The target is an archaeal PRC-barrel domain-containing protein: MSTTTKGERVLSDKIINKTVVSQTGKTFGQTEDLIFESTSGEIIYLILKNPTPYAQTYDLEKTTDGRLKIPYNSVLAVGDFIVVAEEDIV

The starting binder is a nanobody (VHH): QVQLQESGGGLVQAGGSLRLSCTTSGFTFSDLVFSWFRQAPGEEREFVGRINTANGLIRYADSVKGRFTISRDNAKNTFYLQMNSLKTEDTAVYYCAALVFERARTYWGQGTQVTVSS

Here is the predicted structure of the unmutated complex.
């Protein structure tokens, strides 16, 4: 039986598999996963899949298996897309 | 069709003021991130400031904070950049850009020249 907890599913479905775009209209890729701070439960990074060439021009931090991370403090909006501020991406 | 048009650029002495306008057309009332950028010859495009209309938050680049102010007039579909205490390093082509949340698409104006003479 495929039962999911409502709270966990709602958070994942809200943020995962969303196209990430900047305020200048450049696409970075899609969200694949999240990194949380374990004590607070706050999201601190988005993990990117299918990174575009534009995303690869940034010096983004990577996971140990080489996936690109986007700091969550750069996020301006979450909806059908995730909008990020380029000036906040380090 | 969606269009943005900057106006108000020109030549101004250092210490002076200018107000840039960005008139939008073809938008329905929707939430967006509105930004000003600038680009000087031979340099990369630089963020100046933005307003997120969904939450009203405004952010400025450190280089302009305290001197530049973003505002909007919903009745005229116009965003403004008030530039005070202008410096020669503010010389650039200024661009407005609007990211429309519903489409995740950014529309750009063609730019307006601001020249600050010493």
């Amino acid at each position: 039986m495929s039962t999911t907890t409502k709270g966990e599913r709602v958070l994942s479905d809200k943020i995962i598999n969303k196209t990430v775009v900047s305020q200048t209209g450049k696409t970075f890729g899609q969200t694949e996963d999240l990194i949380f701070e374990s004590t607070s439960g706050e999201i601190i990074y988005l993990i990117l899949k299918n990174p575009t060439p534009y995303a690869q021009t940034y010096d983004l931090e990577k996971t140990t298996d080489g996936r690109l991370k986007i700091p969550y403090n750069s996020v301006l909006a979450v909806g059908d897309f995730i909008v990020v501020a380029e000036e906040d991406i380090v | 069709q969606v269009q943005l048009q900057e106006s108000g650029g020109g030549l101004v002495q250092a210490g002076g003021s200018l107000r840039l306008s960005c008139t939008t057309s073809g938008f329905t009332f929707s939430d967006l991130v509105f930004s000003w950028f600038r680009q000087a010859p031979g340099e990369e495009r630089e963020f100046v400031g933005r307003i997120n209309t969904a939450n009203g938050l405004i952010r400025y680049a450190d280089s302009v904070k305290g001197r530049f102010t973003i505002s909007r007039d919903n009745a005229k579909n116009t965003f403004y950049l008030q530039m005070n205490s202008l410096k020669t390093e503010d010389t650039a082509v200024y661009y407005c850009a609007a990211l429309v949340f519903e489409r995740a698409r950014t529309y750009w104006g063609q730019g307006t020249q601001v020249t600050v003479s010493s």

The site on the target combines strand residues, including the hydrophobic Val21, Leu76, Ala77 and Val83, with the loop residues Gln23, Thr24, Gly25 and Phe81 and an acidic helical stretch bearing Glu87 and Asp88. Numbering runs sequentially along each chain and follows no antibody scheme.

Every structure and binding outcome here is computed, and none is measured. Each mutant is compared with the parent, meaning the best design up to that point.

## Mutant 1: S35T

The bottom line on S35T is improved predicted binding. This framework position only grazes target Gln23, whether it holds serine or threonine. The added methyl group may fill space or steady nearby binder side chains, but the contacts do not explain the gain. The edit is carried forward.

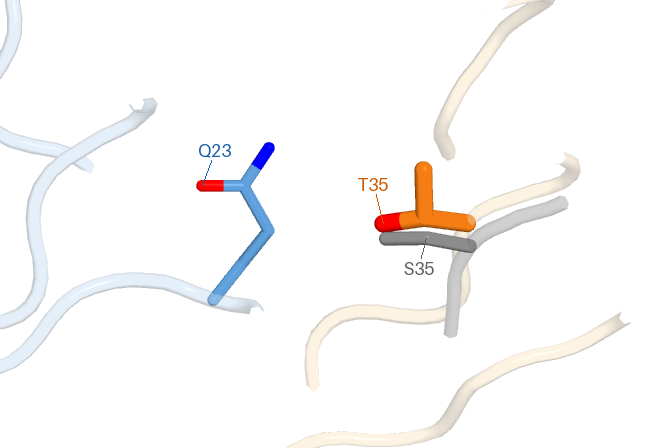
S35T beside target Gln23, with the old side chain in gray, the new one in orange and target residues in blue. These views use one predicted model apiece and draw its polar contacts as dashes; some don't hold up in repeat predictions, and the text doesn't count them.

## Mutant 2: R59Q

Modelled with the target, the R59Q mutant appears to be a far weaker binder. In the parent, Arg59 of CDR2 forms a salt bridge with target Asp88. Glutamine is polar but neutral, and the mutant has no reliable placement on the target, which suggests that the charge matters. Arg59 stays.

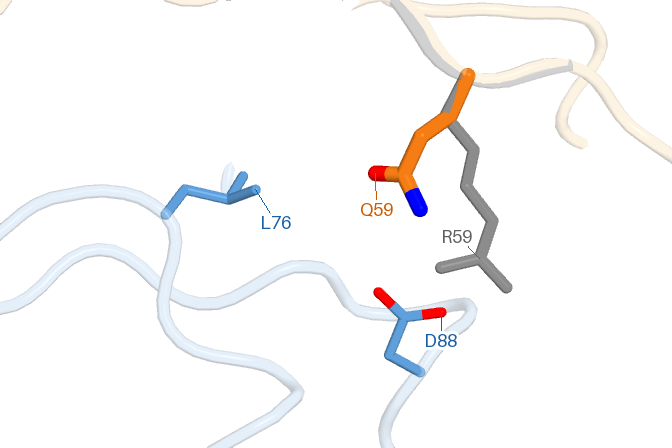
R59Q laid onto the parent's pose, with target Leu76 and Asp88.

## Mutant 3: A104V

With A104V on the binder, predicted affinity falls far below the parent's. Ala104 in CDR3 rests against target Phe81, whereas the valine mutant's binding geometry is uncertain. Although valine is also hydrophobic, its branched side chain may need more room than the aromatic ring allows. The edit is dropped.

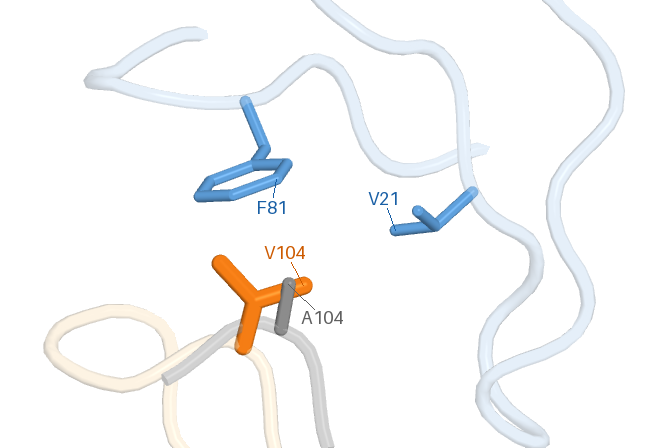
A104V with target Val21 and Phe81.

## Mutant 4: E102G

For E102G, the computed result is much poorer binding. Glu102 in CDR3 makes only glancing contact with target Phe81, so its contacts do not explain why the mutant cannot be placed with confidence. Glycine may loosen the loop that positions binder Phe101 and Ala104. The parent is unchanged.

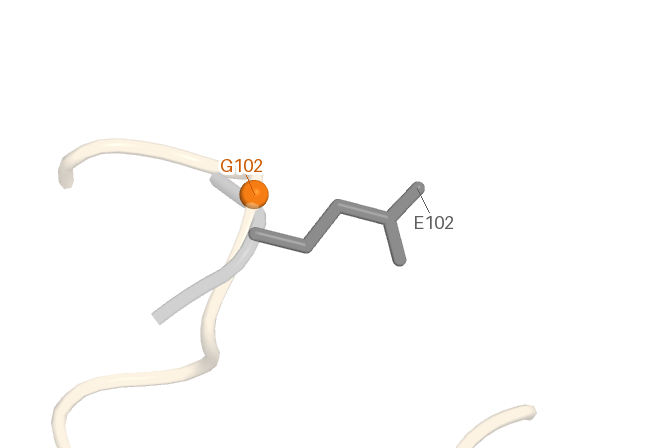
E102G overlaid on the parent's pose, with no target residue near enough to draw.

## Mutant 5: T106L

In the modelled complex, T106L looks like a far weaker binder. Thr106 in CDR3 hydrogen-bonds to the backbone of target Gln23 and Gly25 and lies against Gln23 and Thr24. Leucine gives no dependable pose, plausibly because it is larger and has no hydroxyl to offer this polar loop. The edit is not kept.

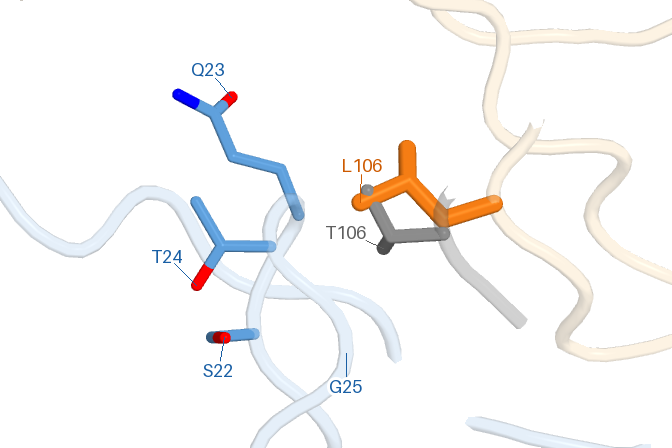
T106L with target Ser22, Gln23, Thr24 and Gly25.

## Mutant 6: V33F

V33F sharply lowers expected affinity relative to the parent. Val33 in CDR1 nestles against target Gln23 and Leu76. With phenylalanine the model settles on no clear arrangement, perhaps because the ring crowds a space that valine already fills. Val33 is retained.

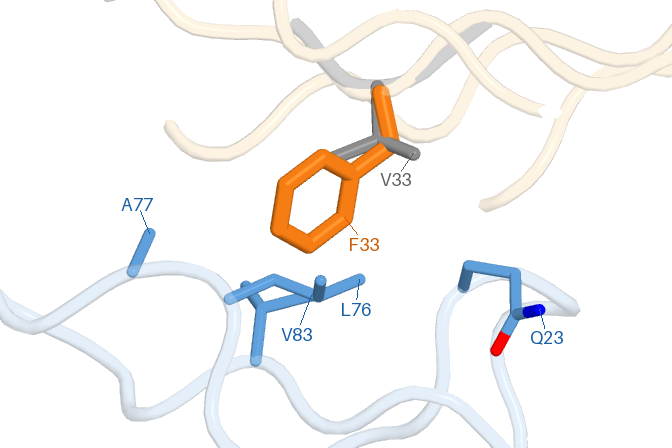
V33F superimposed on the parent's pose, among target Gln23, Leu76, Ala77 and Val83.

## Mutant 7: R50I

The prediction for R50I comes down to much poorer binding. Arg50 in CDR2 leans on target Leu76 and forms salt bridges with Glu87 and Asp88. Isoleucine could supply hydrophobic contact but cannot pair with the acids, a likely reason that no convincing complex emerges. The parent stands.

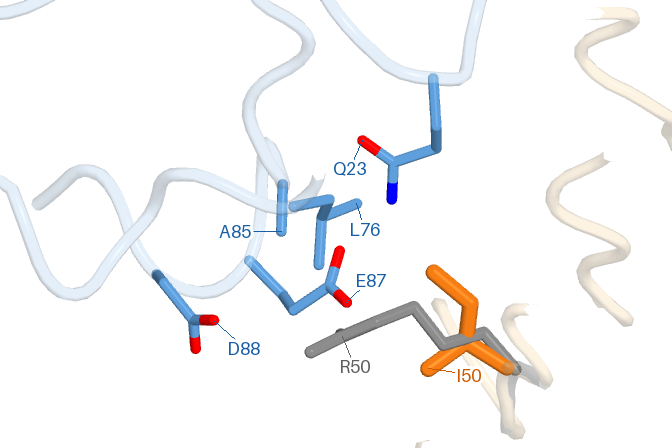
R50I laid onto the parent's pose, with target Gln23, Leu76, Ala85, Glu87 and Asp88.

## Mutant 8: R50F

The R50F mutant, as modelled, seems to bind far more weakly. An aromatic ring might cover target Leu76 as arginine does, but it leaves target Glu87 and Asp88 without a positive partner at this position. The binder's placement becomes unreliable, suggesting that bulk cannot replace charge. Arg50 stays.

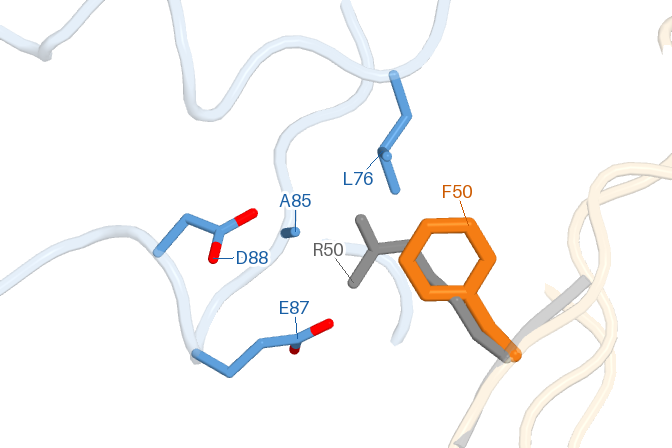
R50F overlaid on the parent's pose, near target Leu76, Ala85, Glu87 and Asp88.

## Mutant 9: L99E

With L99E, computed affinity is greatly reduced from the parent's. Leu99 in CDR3 sits against target Gln23 and Val83, and the glutamate mutant has no well-defined pose. Burying a carboxylate beside valine probably costs hydration while giving up hydrophobic contact. The edit is discarded.

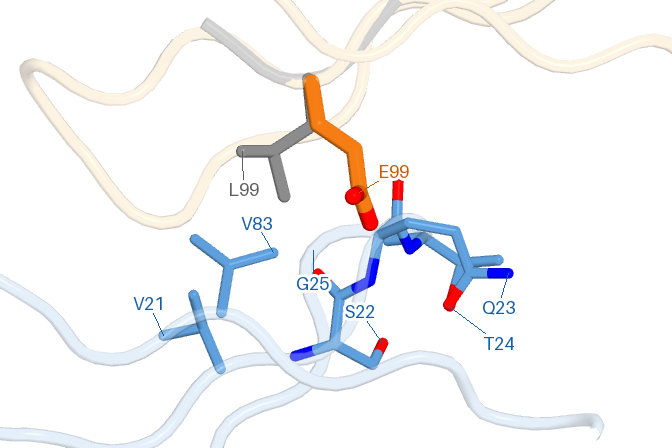
L99E set on the parent's pose, with target Val21 through Gly25 and Val83.

## Mutant 10: A104Y

The bottom line on A104Y is far poorer predicted binding. Tyrosine could in principle stack with target Phe81, which binder Ala104 touches, yet no trustworthy pose results. Together with the valine mutant, this points to a tight space suited to a small side chain. Ala104 remains.

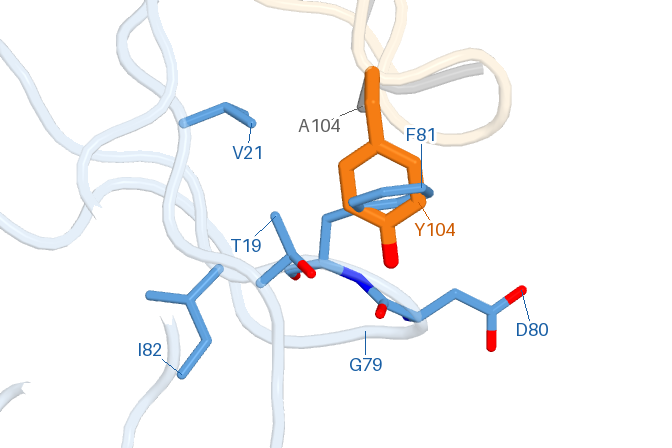
A104Y laid onto the parent's pose, with target residues including Val21, Asp80 and Phe81.

## Mutant 11: T106N

Modelled against the target, T106N appears to be a weaker binder. Asparagine can form hydrogen bonds, but the pose is too uncertain to show it replacing threonine's bonds to the backbone of target Gln23 and Gly25. Polarity alone seems insufficient, and reach or shape may also count. The parent is unchanged.

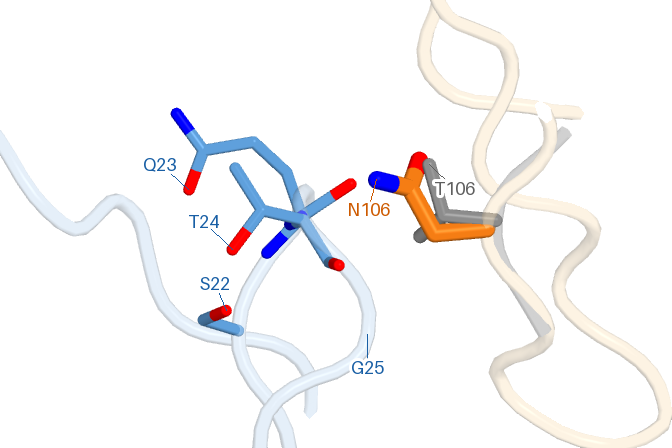
T106N overlaid on the parent's pose, beside target Ser22 through Gly25.

## Mutant 12: N52F

N52F leaves predicted affinity far below that of the parent. Asn52 in CDR2 hydrogen-bonds to the backbone of target Leu76. A phenylalanine side chain cannot make that bond and adds bulk, and either change could explain why the complex is now poorly defined. Asn52 is retained.

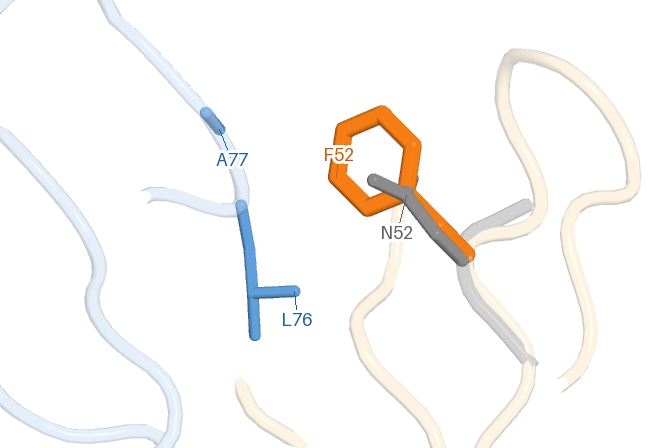
N52F superimposed on the parent's pose, with target Leu76 and Ala77.

## Mutant 13: T106H

For T106H, the computed verdict is much poorer binding. Threonine fits closely against the target loop from Gln23 to Gly25, while histidine yields no credible placement. Its ring can hydrogen-bond but is probably too large to do so in threonine's space. The edit is dropped.

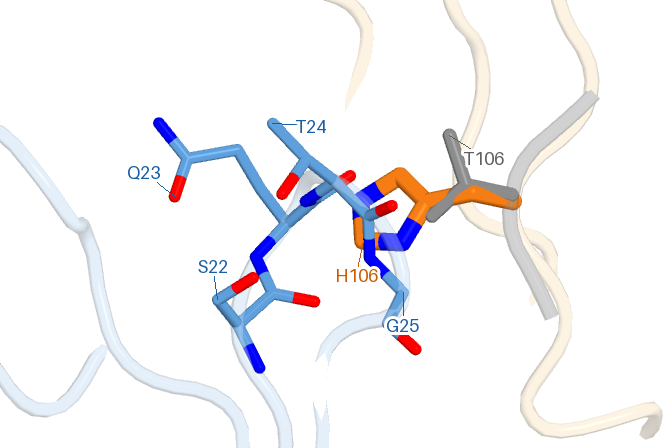
T106H set on the parent's pose, next to target Ser22 through Gly25.

## Mutant 14: R59K

The R59K mutant, modelled in complex, seems to be a stronger binder. Lysine preserves arginine's salt bridge with target Asp88, which fits the need for positive charge suggested by R59Q. The contacts do not show why lysine is preferred, though its slimmer tip may be easier to accommodate. The parent now carries S35T and R59K.

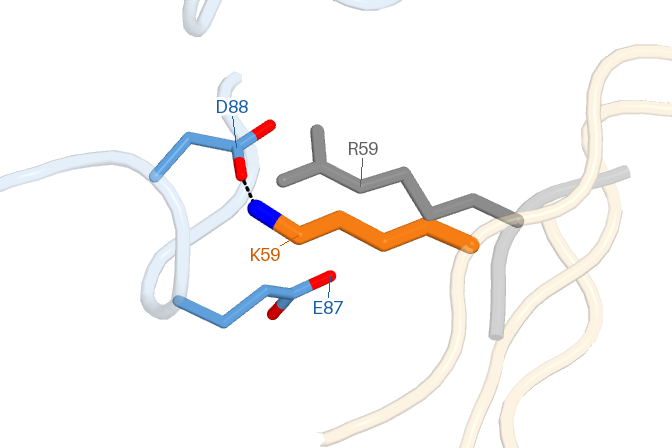
R59K with target Glu87 and Asp88.

## Mutant 15: A54G

With A54G on the binder, expected affinity decreases relative to the parent. Neither alanine nor glycine at this CDR2 position keeps consistent contact with the target, so any explanation is indirect. Extra flexibility may unsettle the loop that presents binder Asn52. Ala54 stays.

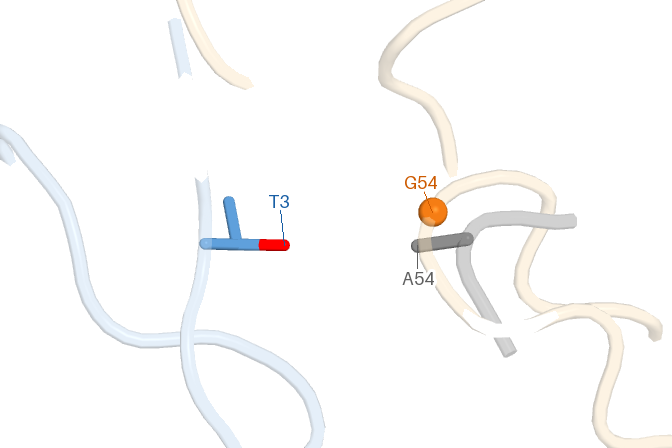
A54G with target Thr3.

## Mutant 16: R50F

On the Lys59 parent, R50F again comes out with much poorer predicted binding. Here binder Arg50 lies against target Leu76 and Glu87 and pairs with the charges of Glu87 and Asp88. Phenylalanine leaves the pose unresolved, so Lys59 apparently cannot make up for the missing charge. The edit is not kept.

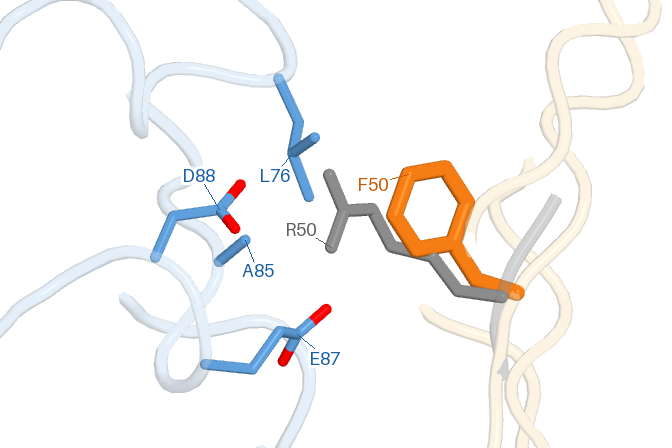
R50F laid onto the parent's pose, with target Leu76, Ala85, Glu87 and Asp88.

## Mutant 17: T106S

In the modelled complex, T106S looks like a stronger binder. Threonine's hydrogen bonds to the backbone of target Gln23 and Gly25 give way to a serine bond to the backbone of Thr24. Packing with Thr24 persists, while that with Gln23 goes. The smaller side chain may let the hydroxyl meet the loop at a more comfortable angle. T106S joins the parent.

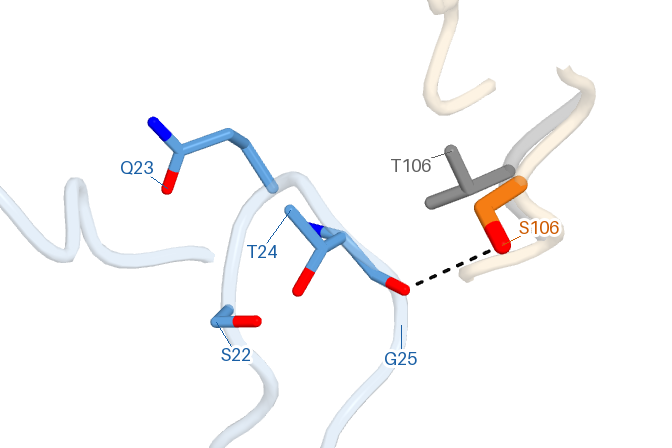
T106S with target Ser22, Gln23, Thr24 and Gly25.

## Mutant 18: S106N

S106N sharply decreases predicted affinity relative to the parent. Serine's contacts with target Thr24 are replaced by asparagine resting on Gln23 and hydrogen-bonding to its backbone and side chain, and the binder shifts. Binder Thr35 gains a hydrogen bond to target Gln23, binder Phe37 gains contact with the same residue, and binder Glu44 forms a salt bridge with target Lys26.

In exchange, binder Val33 and Leu99 lose contact with target Gln23, and binder Asn52 loses its bond to the backbone of target Leu76. The new interactions apparently do not repay the disturbed CDR contacts. Ser106 stays.

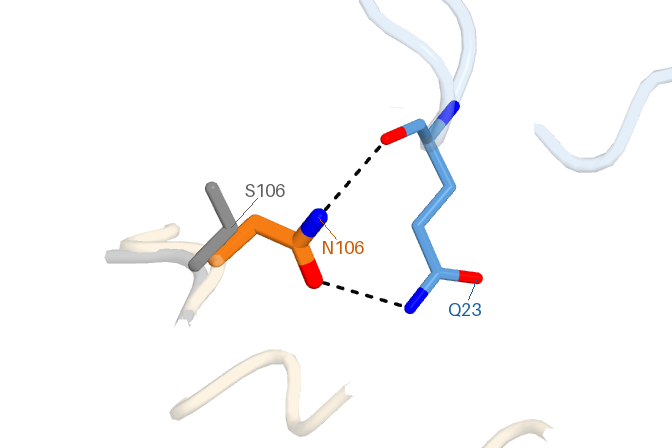
S106N at target Gln23, with the parent laid onto the mutant's pose.

## The best design

The best design carries S35T, R59K and T106S. It has a confidently modelled interface and is predicted to bind far better than the start.

Its sequence is: QVQLQESGGGLVQAGGSLRLSCTTSGFTFSDLVFTWFRQAPGEEREFVGRINTANGLIKYADSVKGRFTISRDNAKNTFYLQMNSLKTEDTAVYYCAALVFERARSYWGQGTQVTVSS

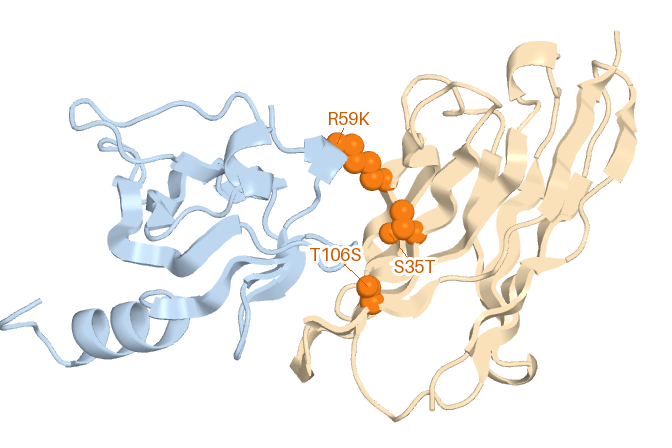
The whole final complex, with the target in pale blue, the binder in pale orange and the side chains changed by S35T, R59K and T106S as orange spheres.

## What this target wants

The predictions favor positive charge facing target Glu87 and Asp88, with arginine at binder position 50 and lysine ahead of arginine at 59. Against the target's strands and Phe81, they favor closely fitted hydrophobic side chains: binder Val33, Leu99 and a small Ala104. Binder Phe37, Phe47, Phe101 and Trp108 also line the interface, but no mutant tests them.

The target's backbone is best met by compact polar groups, with binder Asn52 at target Leu76 and a small hydroxyl side chain, preferably serine, at binder position 106 beside target Thr24. Threonine is favored over serine at binder position 35.

On the binder, the predictions argue against neutral residues at 50 or 59, extra bulk at 33, 52, 104 or 106, and an acid at 99. They also disfavor glycine at 54 or 102, even though those positions have little or no contact with the target.